Mutations in a minibinder against a BspA family protein

The target is a BspA family leucine-rich repeat surface protein from Mycoplasma struthionis.

Target sequence: MSGMFDNAIWFNQPLNNWDVSSVINTSRMFNAALVFDQDINSWNVSNVKDMSGMFCDAWYFDESLDNWDTSNVENMRQMFSSAKFFDQNISSWDVSKVTDMTEMFNGAKYFKKILNKWNVKSLKKYDKVFEDTHLLENEKELVLSEWTTKIAQK

Starting binder: MKIIVKILDGDKVIKEFEFDEEDLKNFENMTIDISDKDVSPLIKLAIKKLLKYFRKYGDSFDFELDLSHLDFGKPLKVILRLEN

A model of the two together, with the target as the first chain:
């Protein structure tokens, strides 16, 4: 499903009944799907390895994803980059296999969730992960300090 | 409370709208055309999300939509500001 709705600027139809249980790659699936804001929390994403850019430039997307099993995901690079209104609590995600979060929330202007409890033991790249979010500088420092500790313990 | 919407070509404001509380009851009926493209759906969704954000955080700041990668023939931006 890589890039399936890439640049689908006006697409906003319900997808909650789709069976994605065999999908391995959702990279850029909703890239630049500017108005997409549908409930996909029911999706079985447990086989997905690559979610890079999945909601990049999905300006209005702000639906709950807390039911997603992310335990096999390896790449979250730019996943919510410029997802301007995204502010859902995803602290429940298993990110223990993720190696790349470069710019994951860069430009997610309203994002204010504290993800300090994520097990980032495999994380290698996270440049600008919280740049241009609603997080205060001390909140970013708290999260990154706890992440650095977990990375050092691996 | 009011919402100000500015449409810019580069640094130049080419259109400006102001919506007070009464106007916001009817904002769904507005139409904005730039280079024969109707951008009203994007602006209406931005207004709805900005109001939701304001109720949640009580903040007032500019929200910017960069339309330069869309096919409008101009490097357009939209700035929305909620003023309390």
């Amino acid at each position: 499903m890589s890039g399936m709705f890439d640049n689908a600027i006006w697409f906003n139809q319900p997808l909650n009944n789709w069976d994605v249980s065999s999908v391995i790659n959702t990279s850029r699936m909703f890239n630049a799907a500017l108005v997409f804001d549908q409930d996909i929390n029911s999706w079985n994403v447990s086989n997905v390895k690559d979610m890079s850019g999945m909601f990049c430039d999905a300006w209005y997307f702000d639906e709950s994803l807390d039911n997603w099993d992310t335990s096999n995901v390896e790449n979250m690079r730019q996943m919510f980059s410029s997802a301007k209104f995204f502010d859902q609590n995803i602290s429940s995600w298993d990110v223990s296999k993720v190696t790349d979060m470069t710019e994951m929330f860069n430009g997610a202007k309203y994002f204010k969730k504290i993800l300090n409890k994520w097990n980032v033991k495999s994380l290698k790249k996270y440049d600008k992960v919280f740049e241009d979010t609603h997080l205060l500088e001390n909140e970013k420092e708290l999260v990154l300090s706890e992440w650095t500790t977990k990375i050092a313990q691996k | 409370m009011k919402i100000i919407v500015k449409i810019l070509d580069g640094d130049k404001v080419i259109k400006e709208f102001e919506f007070d509380e009464e106007d916001l009851k009817n904002f769904e009926n507005m139409t904005i055309d730039i280079s024969d493209k109707d951008v009203s759906p994007l602006i209406k969704l931005a207004i709805k999300k900005l109001l939701k954000y304001f109720r949640k955080y009580g903040d007032s700041f500019d929200f910017e939509l960069d339309l330069s990668h869309l096919d409008f023939g101009k490097p357009l931006k939209v700035i929305l500001r909620l003023e309390n």

All structures and binding effects described here are predicted from computer models, not measured.

The first mutant is K49P/L65V. In binder helix 2, K49 forms a salt bridge with target D37 and touches Y60 and F85, while L65, in strand 3, rests on target W59. Predicted engagement of the target wanes, and the starting design remains the parent. The mutant cannot be placed reliably, perhaps because proline disrupts the helix and removes the salt bridge.

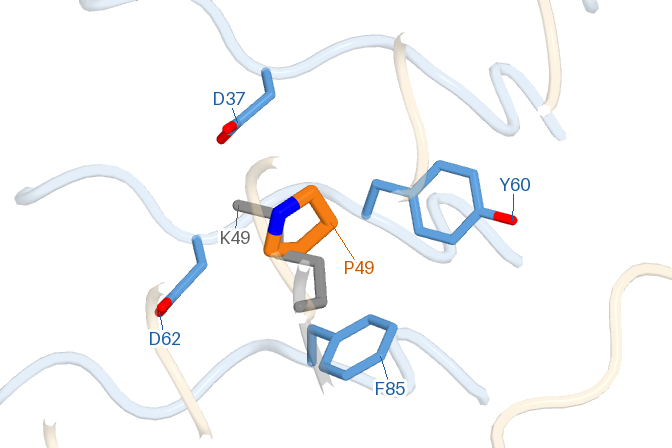
K49P beside target D37, Y60, D62 and F85, with the old side chain gray, the new one orange and target residues blue. Throughout, dashed lines are the polar contacts of just the one model drawn; some don't hold up in repeat predictions, and the text doesn't count them.

I43Y/L70V alters a helix 2 residue with no lasting target contact and a loop leucine lying against target I9. The change is predicted to hurt binding and is dropped. No dependable binding arrangement emerges, so the cause is unclear.

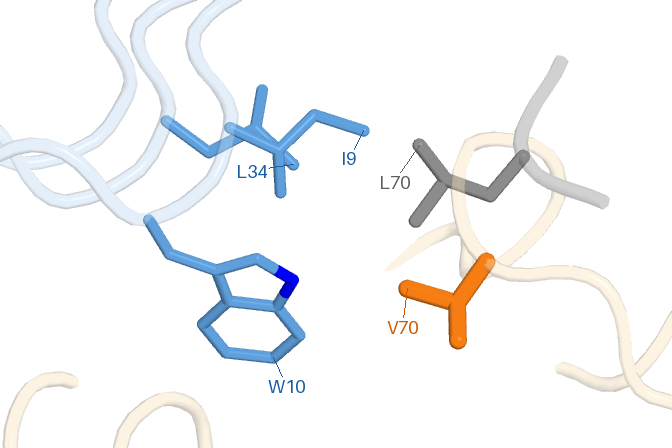
L70V with target I9, W10 and L34.

In L50W/D66S, the original residues only graze the target, L50 from helix 2 at F85 and Y110, and D66 from strand 3 at W59. The pair is predicted to be affinity-neutral, and the parent stays. W50 meets target F85 and hydrogen-bonds to Y110, without evident net benefit.

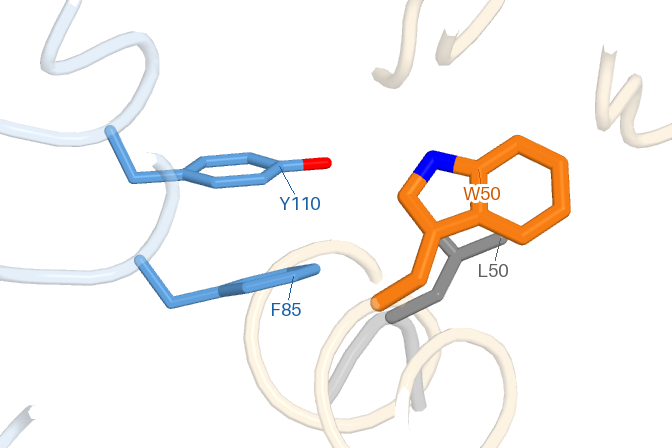
L50W with target F85 and Y110.

V39I/L45G changes two helix 2 residues: V39 has no persistent contact, and L45 lies against target V35 and Y60. The modelled complex appears more stable, and this mutant becomes the parent. I39 brushes target W10 and G45 hardly reaches Y60, but binder L42 gains target V35 and W59. Removing bulk may let the helix settle differently, although neither mutation is tested alone.

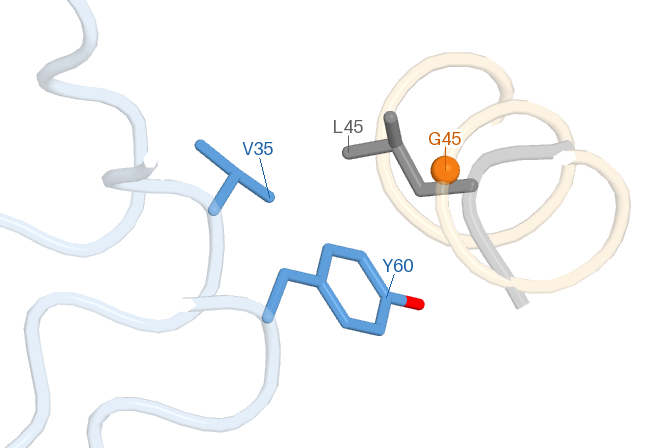
L45G with target V35 and Y60.

Y53H/Y57W replaces two helix 2 tyrosines, the first against target Y110 and the second hydrogen-bonded to target D87. Binding is predicted to be essentially unchanged, and the parent is retained. H53 preserves the ring contact while W57 loses its hold, suggesting that the D87 bond matters little in this setting.

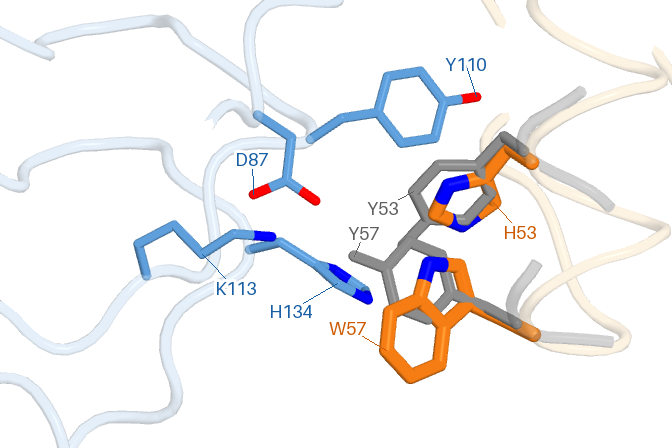
Y53H/Y57W with target D87, Y110, K113 and H134.

K49Q/Y53W/F61I/L80Y changes the lysine paired with target D37, the tyrosine on target Y110, a strand 3 phenylalanine on target K109 and Y110, and a strand 4 leucine without steady contact. Predicted engagement intensifies, and all four mutations are carried forward. Q49 hydrogen-bonds to target D37 and the Y60 backbone, so a charge seems unnecessary here. W53 spreads across target Y110, K112 and H134, I61 keeps Y110, and Y80 skims Y60. The broader tryptophan ring may contribute, but its share cannot be separated.

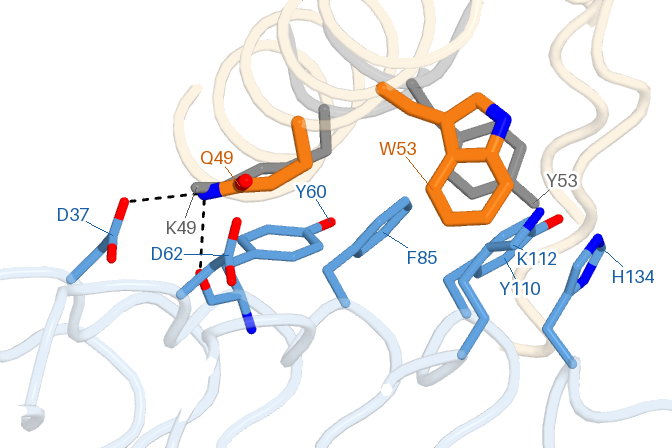
K49Q/Y53W with target D37, Y60, D62, F85, Y110, K112 and H134.

D38N alters a helix 2 residue that only brushes target W10. The change is predicted to help binding and enters the parent. The contact remains marginal and does not explain the gain, though shedding a negative charge may suit a target with many acidic residues.

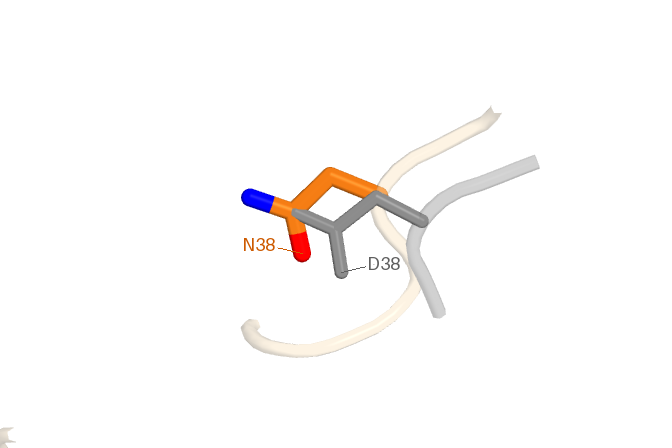
D38N, with no target residue near enough to be drawn.

L50R/Y57P replaces two helix 2 residues, L50 on target F85 and Y57, which now hydrogen-bonds to target D87 and K113 and leans on K112. The pair is predicted to be strongly affinity-reducing and is discarded. No reliable complex is obtained. Proline may distort the helix, and arginine may sit poorly in a greasy spot.

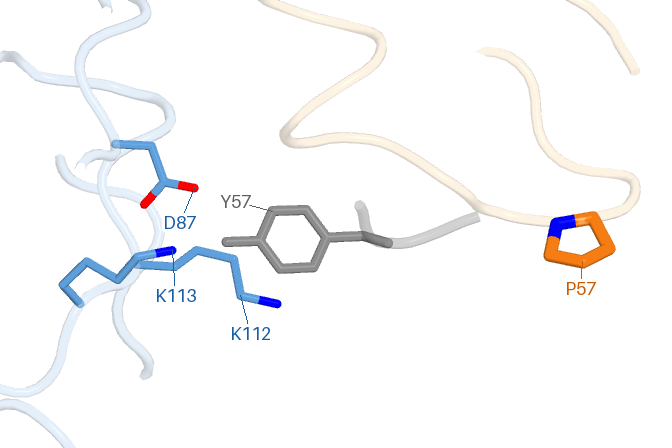
Y57P, overlaid on the parent's pose, with target D87, K112 and K113.

In K52H/L67F, the helix 2 lysine forms a salt bridge and a backbone hydrogen bond with target D62, and the loop leucine touches target W59. The modelled complex appears much less stable, so the parent stands. F67 still meets target W59, but H52 loses D62 and several hydrophobic contacts elsewhere disappear. Histidine, shorter and mostly uncharged, is probably a poor substitute for this lysine.

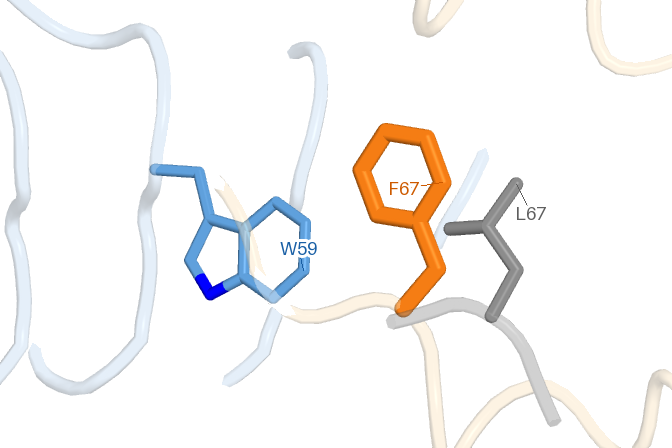
L67F with target W59.

Y57S/F63E changes the tyrosine bonded to target D87 and K113, and a strand 3 phenylalanine covering target K84, F85 and Y110. The mutations are predicted to weaken binding and are not kept. E63 gains a salt bridge to target K109 and a hydrogen bond to Y110, while S57 makes no lasting contact. The new polar bonds apparently fail to offset what the two rings provided.

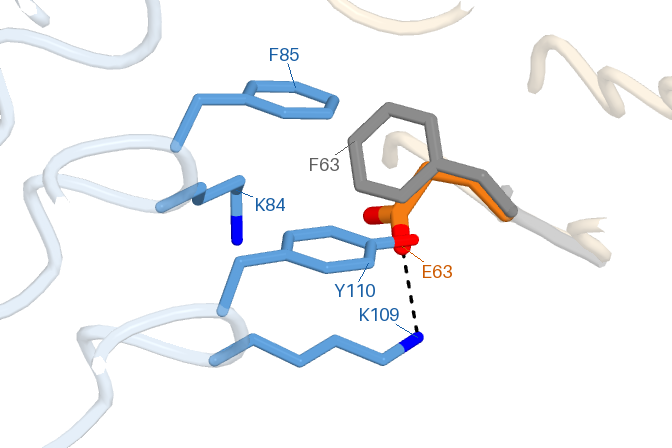
F63E with target K84, F85, K109 and Y110.

I34V/Q49H/W53Y/Y80F alters a loop residue without steady contact, the glutamine bonded to target D37 and Y60, the tryptophan on target Y110 and H134, and the tyrosine skimming target Y60. Predicted engagement falls sharply, leaving the parent in place. H49 reproduces the glutamine's contacts, but Y53 loses target H134, V34 and F80 hold nothing, and binder L42 leaves target V35 and W59. The smaller ring at 53 may be one of several causes.

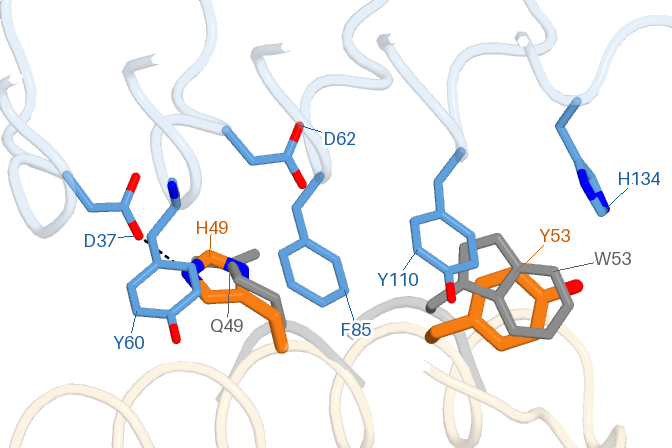
Q49H/W53Y with target D37, Y60, D62, F85, Y110 and H134.

K48R/L67Q replaces a helix 2 lysine salt-bridged to target D37 and the loop leucine on target W59. The change is predicted to hurt binding severely and is rejected. R48 scarcely reaches target D37, and binder K52 switches to that residue from target D62. Q67 loses target W59, whose ring probably prefers a hydrophobic partner.

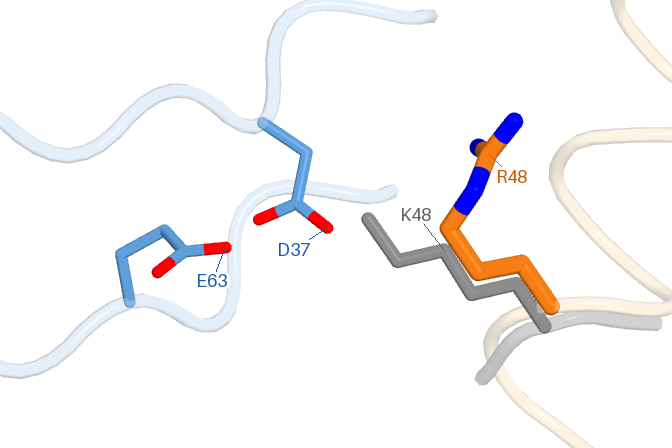
K48R with target D37 and E63.

P41I/F63D changes a helix 2 proline on target W10 and the phenylalanine over target K84, F85 and Y110. The pair is predicted to be affinity-enhancing and gives the new parent. I41 meets target V35, while D63 forms salt bridges with target K84 and K109 and hydrogen-bonds to Y110. An acid plausibly suits these lysines. The contrast with Y57S/F63E could reflect aspartate's shorter reach, the retained Y57 or the new I41.

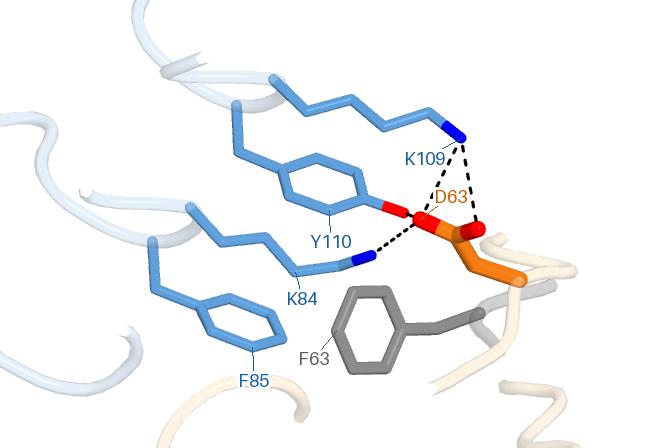
F63D with target K84, F85, K109 and Y110.

A46M/L67F alters a helix 2 alanine whose backbone hydrogen-bonds to target Y60, together with the loop leucine on target W59. The modelled complex appears more stable, and both mutations are adopted. M46 lies against target Y60, and F67 spans target L34 and W59, although binder D63 loses its bridge to target K84. Larger hydrophobic side chains may fill this surface better. The earlier loss with K52H/L67F therefore points toward K52H, though the parent also differs.

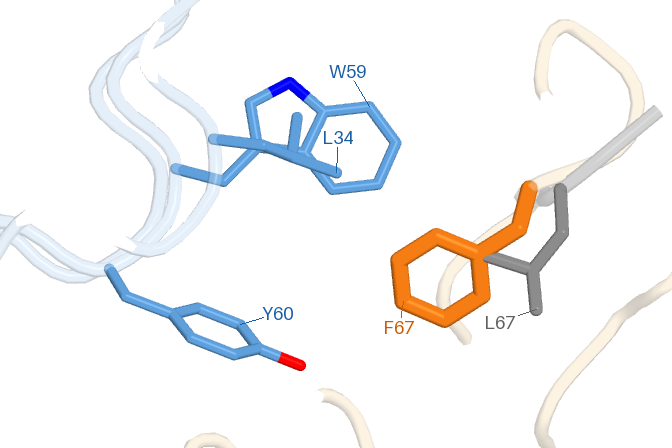
L67F with target L34, W59 and Y60.

N38D/I41L/D59N/D63A changes N38 on target W10, I41 on target W10 and V35, a loop aspartate grazing target K112, and D63, bonded to target K109 and Y110. Binding is predicted to weaken greatly, and the parent is kept. D38 still touches target W10, L41 and N59 have no steady contact, and A63 meets target Y110 without either polar bond. Those lost interactions probably contribute, as may reversing the favorable D38N.

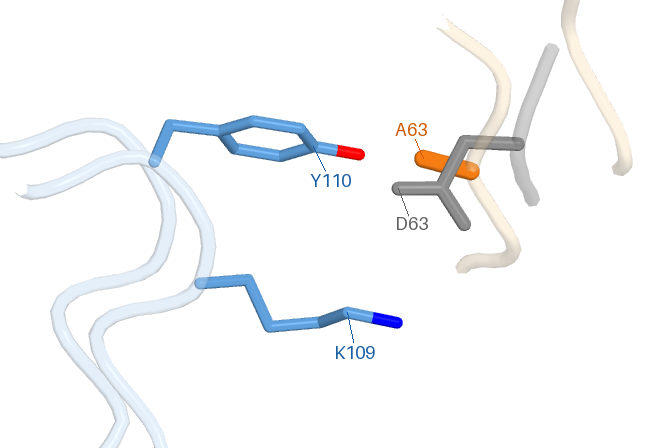
D63A with target K109 and Y110.

L70W/Y80V replaces the loop leucine on target I9 and W10 and the strand 4 tyrosine, now hydrogen-bonded to target Y110. Predicted engagement drops steeply, and the mutant is set aside. W70 shifts to target L34 and W59, and V80 loses contact. Tryptophan may be too large for the leucine's site, and valine cannot supply the hydrogen bond.

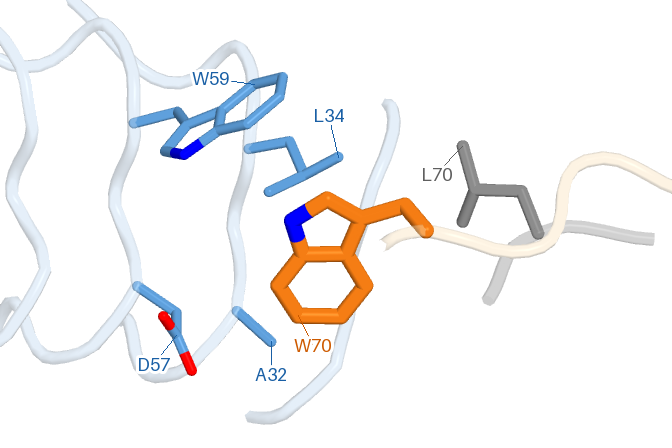
L70W, with the parent overlaid on the new pose, near target A32, L34, D57 and W59.

E18T/M46P alters a strand 2 residue with no regular target contact and the methionine on target Y60. The change is predicted to hurt binding badly and is not retained. T18 stays uninvolved and P46 touches target Y60 and F85, but contacts elsewhere with target W10, Y60 and D87 are lost. Proline, lacking a backbone hydrogen donor, probably strains helix 2.

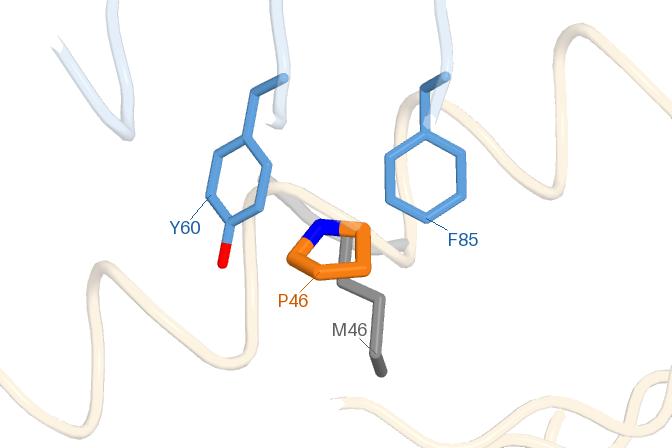
M46P with target Y60 and F85.

T31P/L50A changes a loop threonine without steady contact and the helix 2 leucine that now only grazes target F85. The pair is predicted to be affinity-neutral, so the parent remains. P31 makes no lasting contact and A50 still brushes target F85. Together with L50W/D66S, this suggests that side-chain size matters little at 50.

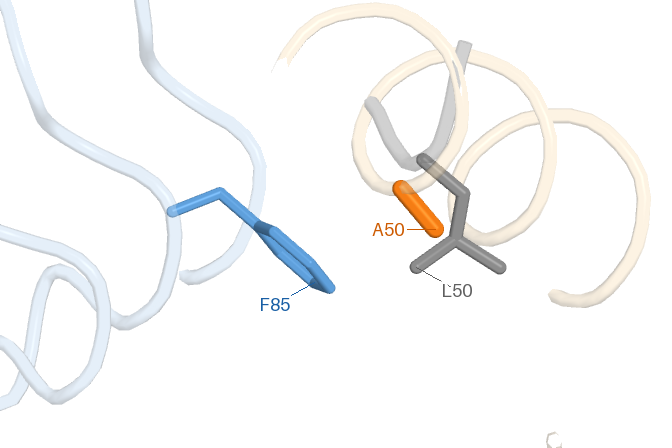
L50A with target F85.

The best design is thus the parent established by A46M/L67F, which has a confidently modelled interface and is predicted to bind far better than the starting design.

Final binder: MKIIVKILDGDKVIKEFEFDEEDLKNFENMTIDISDKNISILIKGMIKQLLKWFRKYGDSIDDELDFSHLDFGKPLKVIYRLEN

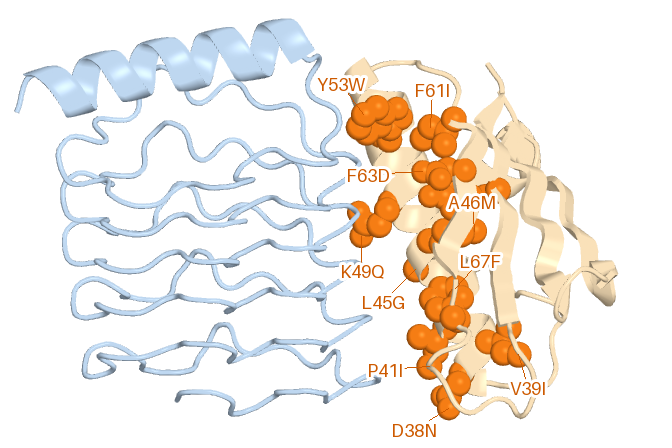
The final complex, with the target pale blue, the binder pale orange and side chains that differ from the start as orange spheres.

The predictions favor a binder that covers the target's exposed hydrophobic loop residues and pairs with the charges around them. On the hydrophobic side, binder I41 and L42 meet target W10, M46 meets Y60, L65 and F67 meet W59, and a leucine at 70 meets I9 and W10. A broad ring at binder position 53 covers target Y110, K112 and H134. Among polar contacts, the models favor binder lysines at 48 and 52 for target D37 and D62, a hydrogen-bonding residue at 49 for D37 and the Y60 backbone, and aspartate at 63 for K109 and Y110. Binder tyrosines at 57 and 80 add hydrogen bonds, asparagine is preferred to aspartate at 38, and 45 needs no side chain.

The predictions disfavor new prolines in helix 2, a polar residue at 67, valine or tryptophan at 70, and loss of the charged pairings at 48, 52 and 63. Only D38N is tested alone, so the other preferences are inferred from mutations made in combination.